Q: What are the starting sequences, and how does the binder sit?

A: The target is a phosphotyrosine protein phosphatase from Gammaproteobacteria, possibly one domain of it: MTLSLIAGYRPDGEPVMEKINVSPVEPDPATPTTKKVPGAQYRLLNSPAFIRGLAAGDKIRYPAETETGYEILKRSGNLCIRLLRKDNMEEVAQVLTPELELMDGSLDLQSPRLLVYSIHVSIGFQAIEIILDRVTGQFPGTVWYYGNVYNPTDGVTPLDWWQEFLAPV

The starting design is an 81-residue helical minibinder: SSKRRAYKKYIELLLNVPPSADFLAALFPLFKQALKEDEEAAKEVFKVMMERIKESDESEEEKEKAREILESLFKEVEASQ

A model of the two together, with the target as the first chain:
Amino acid sequence: MTLSLIAGYRPDGEPVMEKINVSPVEPDPATPTTKKVPGAQYRLLNSPAFIRGLAAGDKIRYPAETETGYEILKRSGNLCIRLLRKDNMEEVAQVLTPELELMDGSLDLQSPRLLVYSIHVSIGFQAIEIILDRVTGQFPGTVWYYGNVYNPTDGVTPLDWWQEFLAPV
Amino acid sequence: SSKRRAYKKYIELLLNVPPSADFLAALFPLFKQALKEDEEAAKEVFKVMMERIKESDESEEEKEKAREILESLFKEVEASQ
Repeated sequence: MTLSLIAGYRPDGEPVMEKINVSPVEPDPATPTTKKVPGAQYRLLNSPAFIRGLAAGDKIRYPAETETGYEILKRSGNLCIRLLRKDNMEEVAQVLTPELELMDGSLDLQSPRLLVYSIHVSIGFQAIEIILDRVTGQFPGTVWYYGNVYNPTDGVTPLDWWQEFLAPV
Repeated sequence: SSKRRAYKKYIELLLNVPPSADFLAALFPLFKQALKEDEEAAKEVFKVMMERIKESDESEEEKEKAREILESLFKEVEASQ
């Protein structure tokens, strides 16, 4: 099923909407039902193309009385990776998709101008970024960025959610 | 610094993003923050992006929407100086 969430705003204040693929989540029987939050629970099936701060596998409550209209209940540990190019993203995908899939990453979206991947942060930022920098270096005008690492407002403050996935044993 | 590296990435994104209203609007906050850090770079980026919109294969209606967003972006950057 799909939800329609706000990805941004035009200068006149009109929202830019993005439809995301989700699946309903049954409440965990072991979780107290005394959590009196409105809305249903959903798990993202794919990382969004434009919505910032979410990735595939994340669990949200929707609708919610928040500025974004949803509440993050639990992160999957996936990074949302986005690539942009003027056109012909297919040739980039032919190189990049197999390499990320070997690391248990997945392709969530492909269009002539956009690729979106999900890959678990436990692989390591350095290993992932080496691959991304190498592949984008082969294809002029191709750039990549994370969708869910930095604060959506300032773009530079780490959200730090990955610390619990990378904590020492 | 990692902050400086992030800003350079967002300038690179802006210079390479498809020149469409939806892409510019969705990434607007990231572009604004990066452009505030260097006024001279911001002026150059504005000139380059206006030309990219002009030369794009988008409809004239889409080009006008993209120009409006780009102009709003740089108005907000200037207001913060």

All structures and affinity changes here come from computation, not experiment. Helix 1 lies along target Val143 to Tyr145, Gly155 and Val156. Helix 2 meets target Phe50, Arg52 and Arg10, helix 4 rests on target Pro11, and the binder's loops reach target Leu84 and Arg113. Each mutant is compared with the parent, the best binder so far.

Q: Tyr7 packs against target Val156, while Glu39 has no steady contact. What do Y7K and E39K do?

A: They are expected to reduce affinity. Lys7 only grazes the valine, and Lys39 stays clear of the target. Losing the ring's nonpolar surface is a plausible cause.

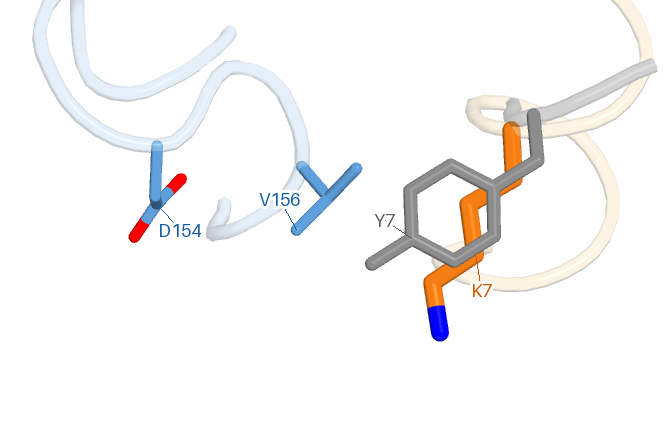
Y7K beside target Asp154 and Val156, with the old side chain gray, the new one orange and target residues blue. Each close-up shows one of several predicted models, with close polar atoms joined by dashes; some don't hold up in repeat predictions, and the text doesn't count them.

Q: Ala26 touches target Phe50 and hydrogen-bonds through its backbone to target Arg52, which Leu30 also touches. What about A26G with L30R?

A: A large drop in affinity is expected, and no reliable pose emerges. Glycine may loosen the helix, and Arg30 may repel the target's arginine.

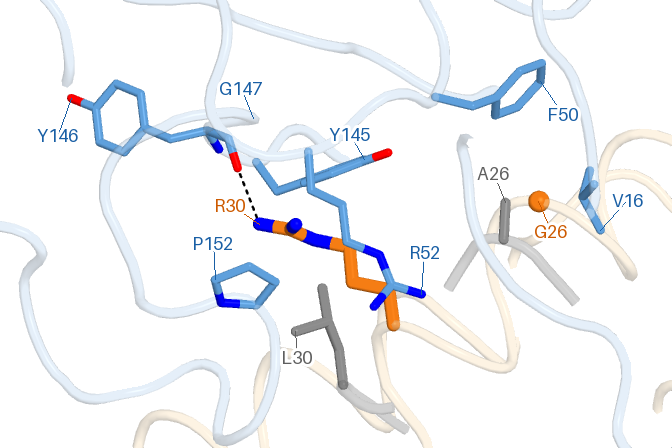
A26G and L30R near target Phe50, Arg52 and Tyr145.

Q: Leu13 sits against target Val143 and Tyr145, and Phe23 against target Phe50 and Leu84. How do L13Y and F23Y fare?

A: The pair is expected to reduce affinity. Tyr13 adds packing and a backbone hydrogen bond at target Trp144, while Tyr23 keeps Phe50 but loses Leu84. Larger, more polar side chains may suit these greasy sites poorly.

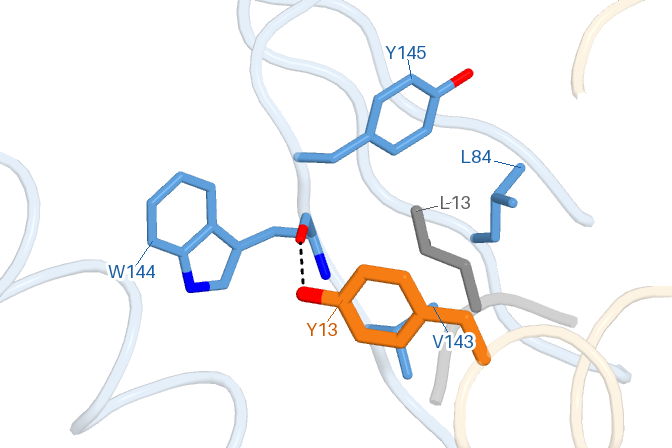
L13Y among target Leu84, Val143, Trp144 and Tyr145.

Q: Lys3 leans on target Val156, and Ala25 brushes target Tyr9, Arg10 and Val16. What follows from K3R and A25R?

A: Affinity is expected to fall sharply, with no dependable placement of the binder. Arg25 might bring too much bulk and positive charge near target Arg10.

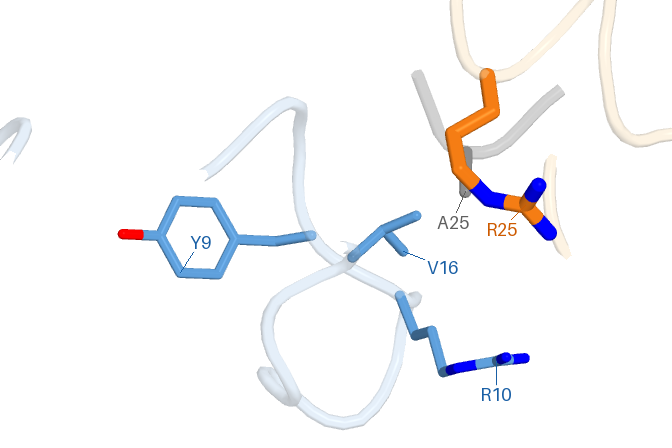
A25R near target Tyr9, Arg10 and Val16.

Q: Leu13 and Leu27 both touch target Tyr145. What if they become L13E and L27I?

A: This mutant is expected to reduce affinity greatly, and its pose is uncertain. Burying glutamate against nonpolar side chains is probably costly, though branched isoleucine could also disturb the fit.

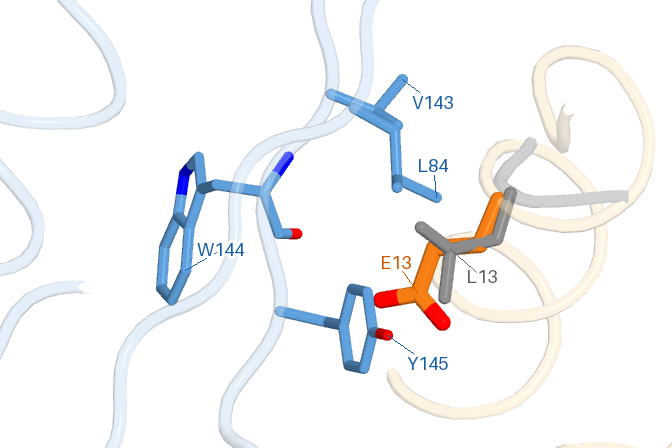
L13E among target Leu84, Val143, Trp144 and Tyr145.

Q: And L27K with L30D, replacing the leucines on target Tyr145 and Arg52?

A: Much lower affinity is expected, without a convincing pose. Aspartate could in principle pair with arginine, but this patch seems to need nonpolar bulk.

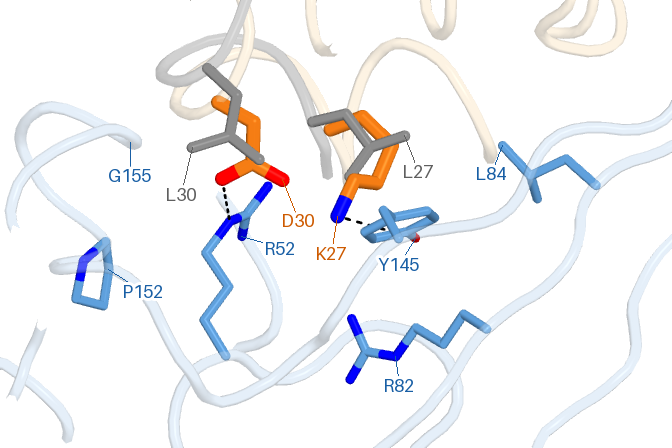
L27K and L30D near target Arg52, Leu84 and Tyr145.

Q: Y7W and A25M enlarge the residues beside target Val156 and Arg10. What happens?

A: They are expected to reduce affinity. Trp7 keeps the valine contact and Met25 packs against Arg10. Binder Ser20 gains a hydrogen bond to target Arg113, and binder Asp57 a salt bridge to target Lys86, but binder Asp22 loses its bridge to Arg10. That loss may outweigh the gains.

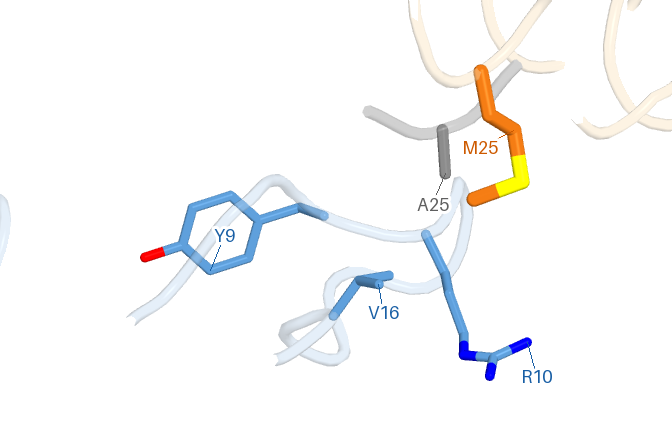
A25M beside target Tyr9, Arg10 and Val16.

Q: Ala6 skims target Gly155 and Val156, and Lys65 has no lasting contact. What comes of A6L and K65E?

A: They are expected to enhance affinity greatly, and both are carried into the new parent. Leu6 packs against target Tyr150 and Val156, and Glu65 forms a salt bridge with target Arg10, although binder Val17 eases off target Leu84. Filling a nonpolar gap and complementing a charge could both help; their shares are unknown.

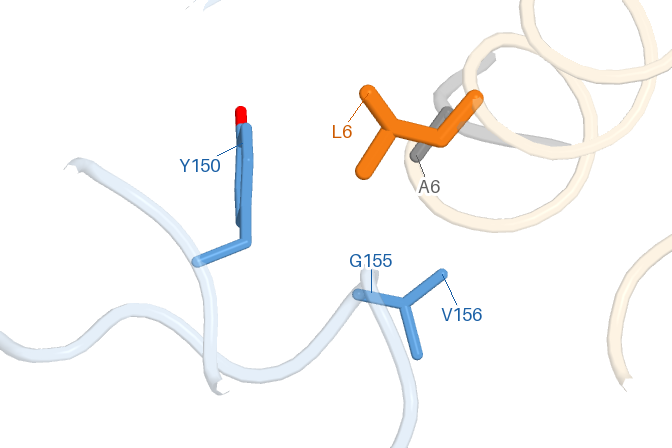
A6L beside target Tyr150, Gly155 and Val156.

Q: Leu6 now meets target Tyr150 and Val156, while Ala21 hardly reaches target Arg10. What about L6F and A21L?

A: A steep loss of affinity is expected. Both residues keep their partners, while binder Val17 regains target Leu84 and binder Ala26 reaches target Ala7. These contacts do not explain the loss.

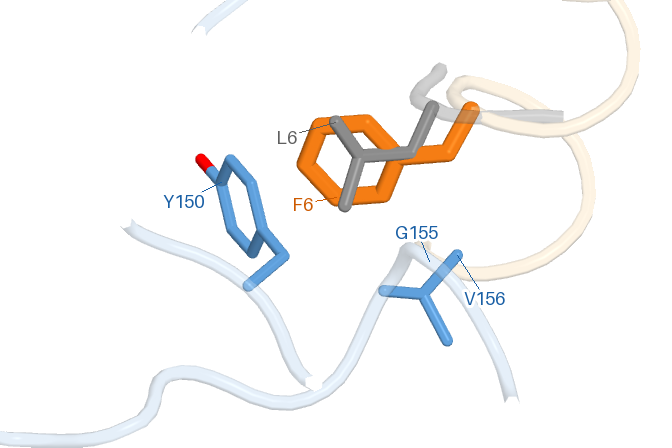
L6F beside target Tyr150, Gly155 and Val156.

Q: Arg5 makes no steady contact, and Gln33 now just brushes target Asp154. Do R5K and Q33E matter?

A: Affinity is expected to stay about the same, so the parent stands. Lys5 remains off the interface, and Glu33 packs against Asp154, where like charges may offset the closer contact.

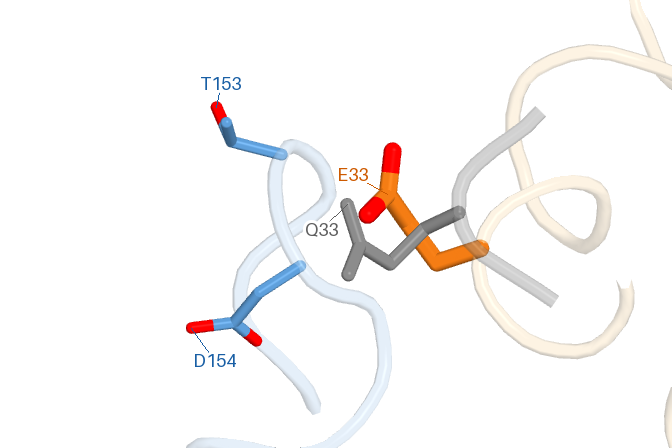
Q33E near target Thr153 and Asp154.

Q: Leu13 now touches target Leu84, Val143 and Tyr145, and Ser72 touches target Pro11. How does L13Y do with S72M?

A: The combination is expected to reduce affinity substantially. Met72 stays on Pro11. Tyr13 gives up Leu84 and hydrogen-bonds to target Trp144's backbone, while binder Lys9 loses its own bond there. Tyrosine may be displacing a useful interaction.

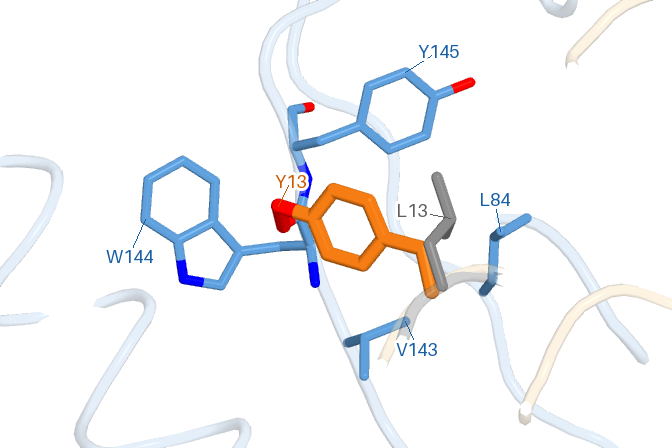
L13Y with target Leu84, Val143, Trp144 and Tyr145.

Q: Pro29 packs on target Arg52, while the binder's own Arg52 lies near target Lys86. What of P29V and R52F?

A: Affinity is expected to drop heavily, and no trustworthy pose is found. Any relief of charge repulsion may be outweighed by reshaping helix 2 or exposing a phenylalanine.

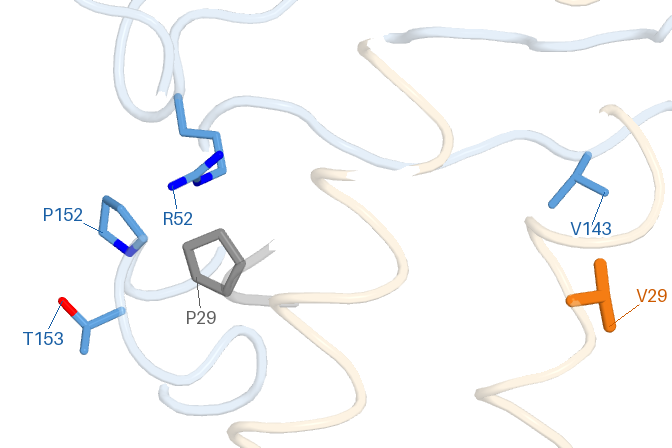
P29V overlaid on the parent's pose, near target Arg52, Pro152 and Thr153.

Q: Leu15 and Val17 only graze target Lys86 and Leu84, respectively. What do L15D and V17N bring?

A: They are expected to reduce affinity severely, leaving the pose unresolved. Such light contacts explain little; perhaps these nonpolar residues support the binder's own fold.

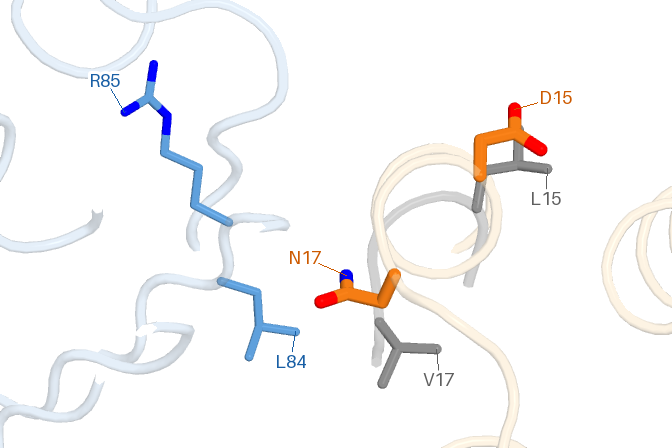
L15D and V17N near target Leu84 and Arg85.

Q: Leu30 lies against target Arg52 and Tyr145, and Ser72 against target Pro11. How about L30Y and S72Y?

A: Little change in affinity is expected, and neither is kept. Tyr30 retains both partners and adds target Pro152 and Gly155, while Tyr72 stays on Pro11. The rings seem to be accommodated without net benefit.

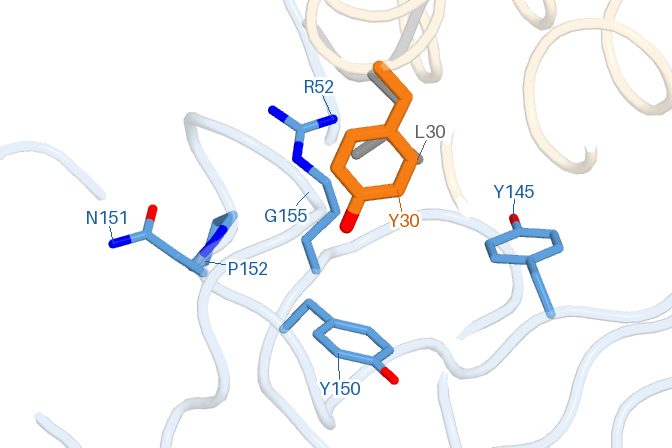
L30Y among target Arg52, Tyr145, Pro152 and Gly155.

Q: Lys9 hydrogen-bonds to target Trp144's backbone. What if K9W is paired with L30N, at the leucine on target Arg52 and Tyr145?

A: This is expected to reduce affinity. Trp9 keeps the bond and packs against target Val143 and Trp144. Asn30 hydrogen-bonds to target Arg52 but loses Tyr145, suggesting that a polar bond poorly replaces packing here.

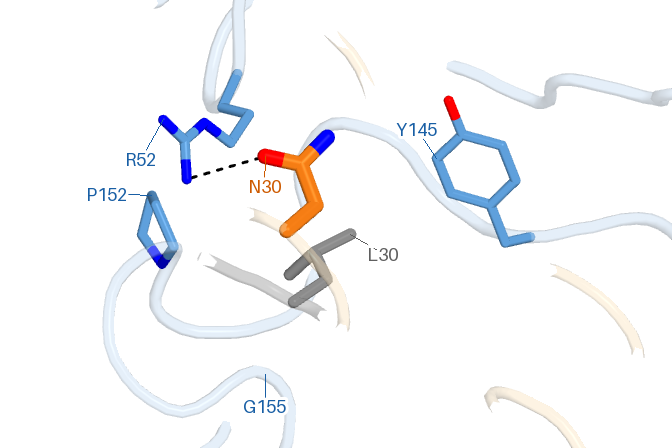
L30N near target Arg52, Tyr145, Pro152 and Gly155.

Q: Phe23 rests on target Phe50, and Gln33 lightly touches target Asp154. What do F23I and Q33E give?

A: They are expected to enhance affinity, and this mutant becomes the parent. Ile23 keeps Phe50 and Glu33 packs against Asp154, while binder Leu30 comes off target Arg52. Since Q33E changed little alongside R5K, a better fit of the compact isoleucine is plausible, though F23I is never tested alone.

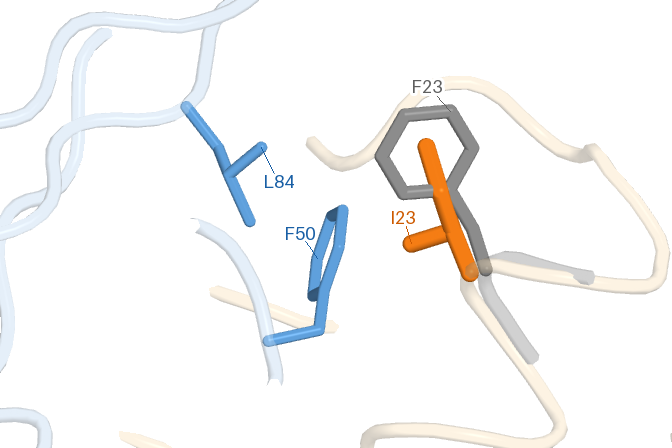
F23I beside target Phe50 and Leu84.

Q: Ala26 meets target Phe50 and Arg52, while Ala66 has no steady contact. What about A26V and A66V?

A: Affinity is expected to be essentially unchanged, so the parent stays. Val26 keeps its contacts and adds target Ala7 and Val16, while Val66 remains away from the target. Valine's poorer helix propensity may cancel the extra packing.

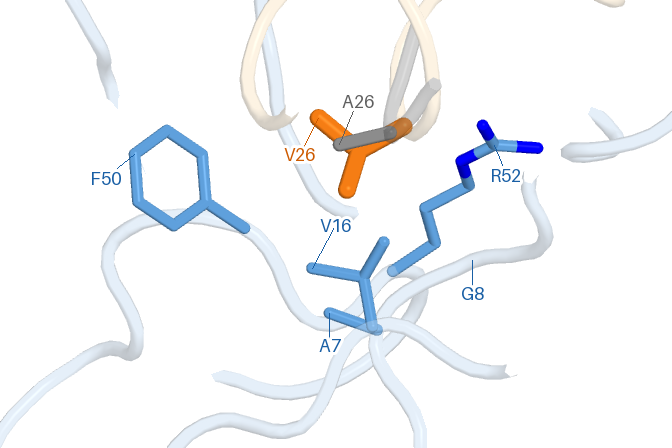
A26V among target Ala7, Val16, Phe50 and Arg52.

Q: Which design is best overall?

A: The one carrying A6L, F23I, Q33E and K65E, which has a confidently modelled interface and is expected to have far higher affinity than the start: SSKRRLYKKYIELLLNVPPSADILAALFPLFKEALKEDEEAAKEVFKVMMERIKESDESEEEKEEAREILESLFKEVEASQ

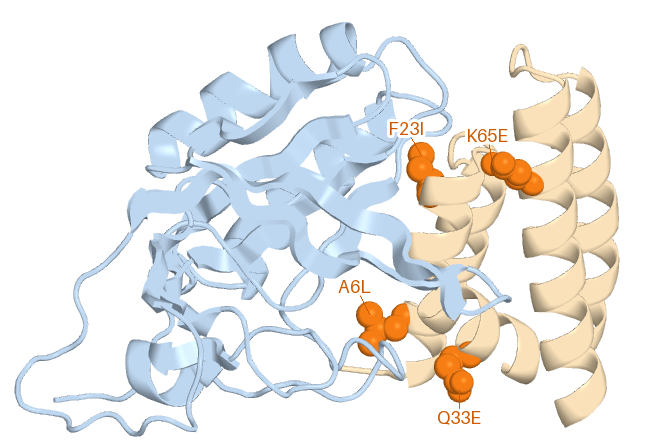
The final complex, with the target pale blue, the binder pale orange and the changed side chains as orange spheres.

Q: What does this target want from a binder?

A: The predictions favor moderately sized nonpolar side chains at the center: Leu6 and Tyr7 around target Val156, Leu13 and Leu27 on target Tyr145, and Ile23 on target Phe50. Binder position 26 accepts alanine or valine, and position 30 leucine or tyrosine. Around them, the favored design has acidic Asp22 and Glu65 facing target Arg10, Glu58 facing target Arg113, and Lys9 and Tyr10 hydrogen-bonding to the target's backbone.

Because mutations come in pairs, the warnings are inferences. The predictions disfavor charges at binder positions 13, 27 and 30, tyrosine at 13, bulk at 25, and polar replacements at 15 and 17. Extra contacts alone do not reliably raise predicted affinity.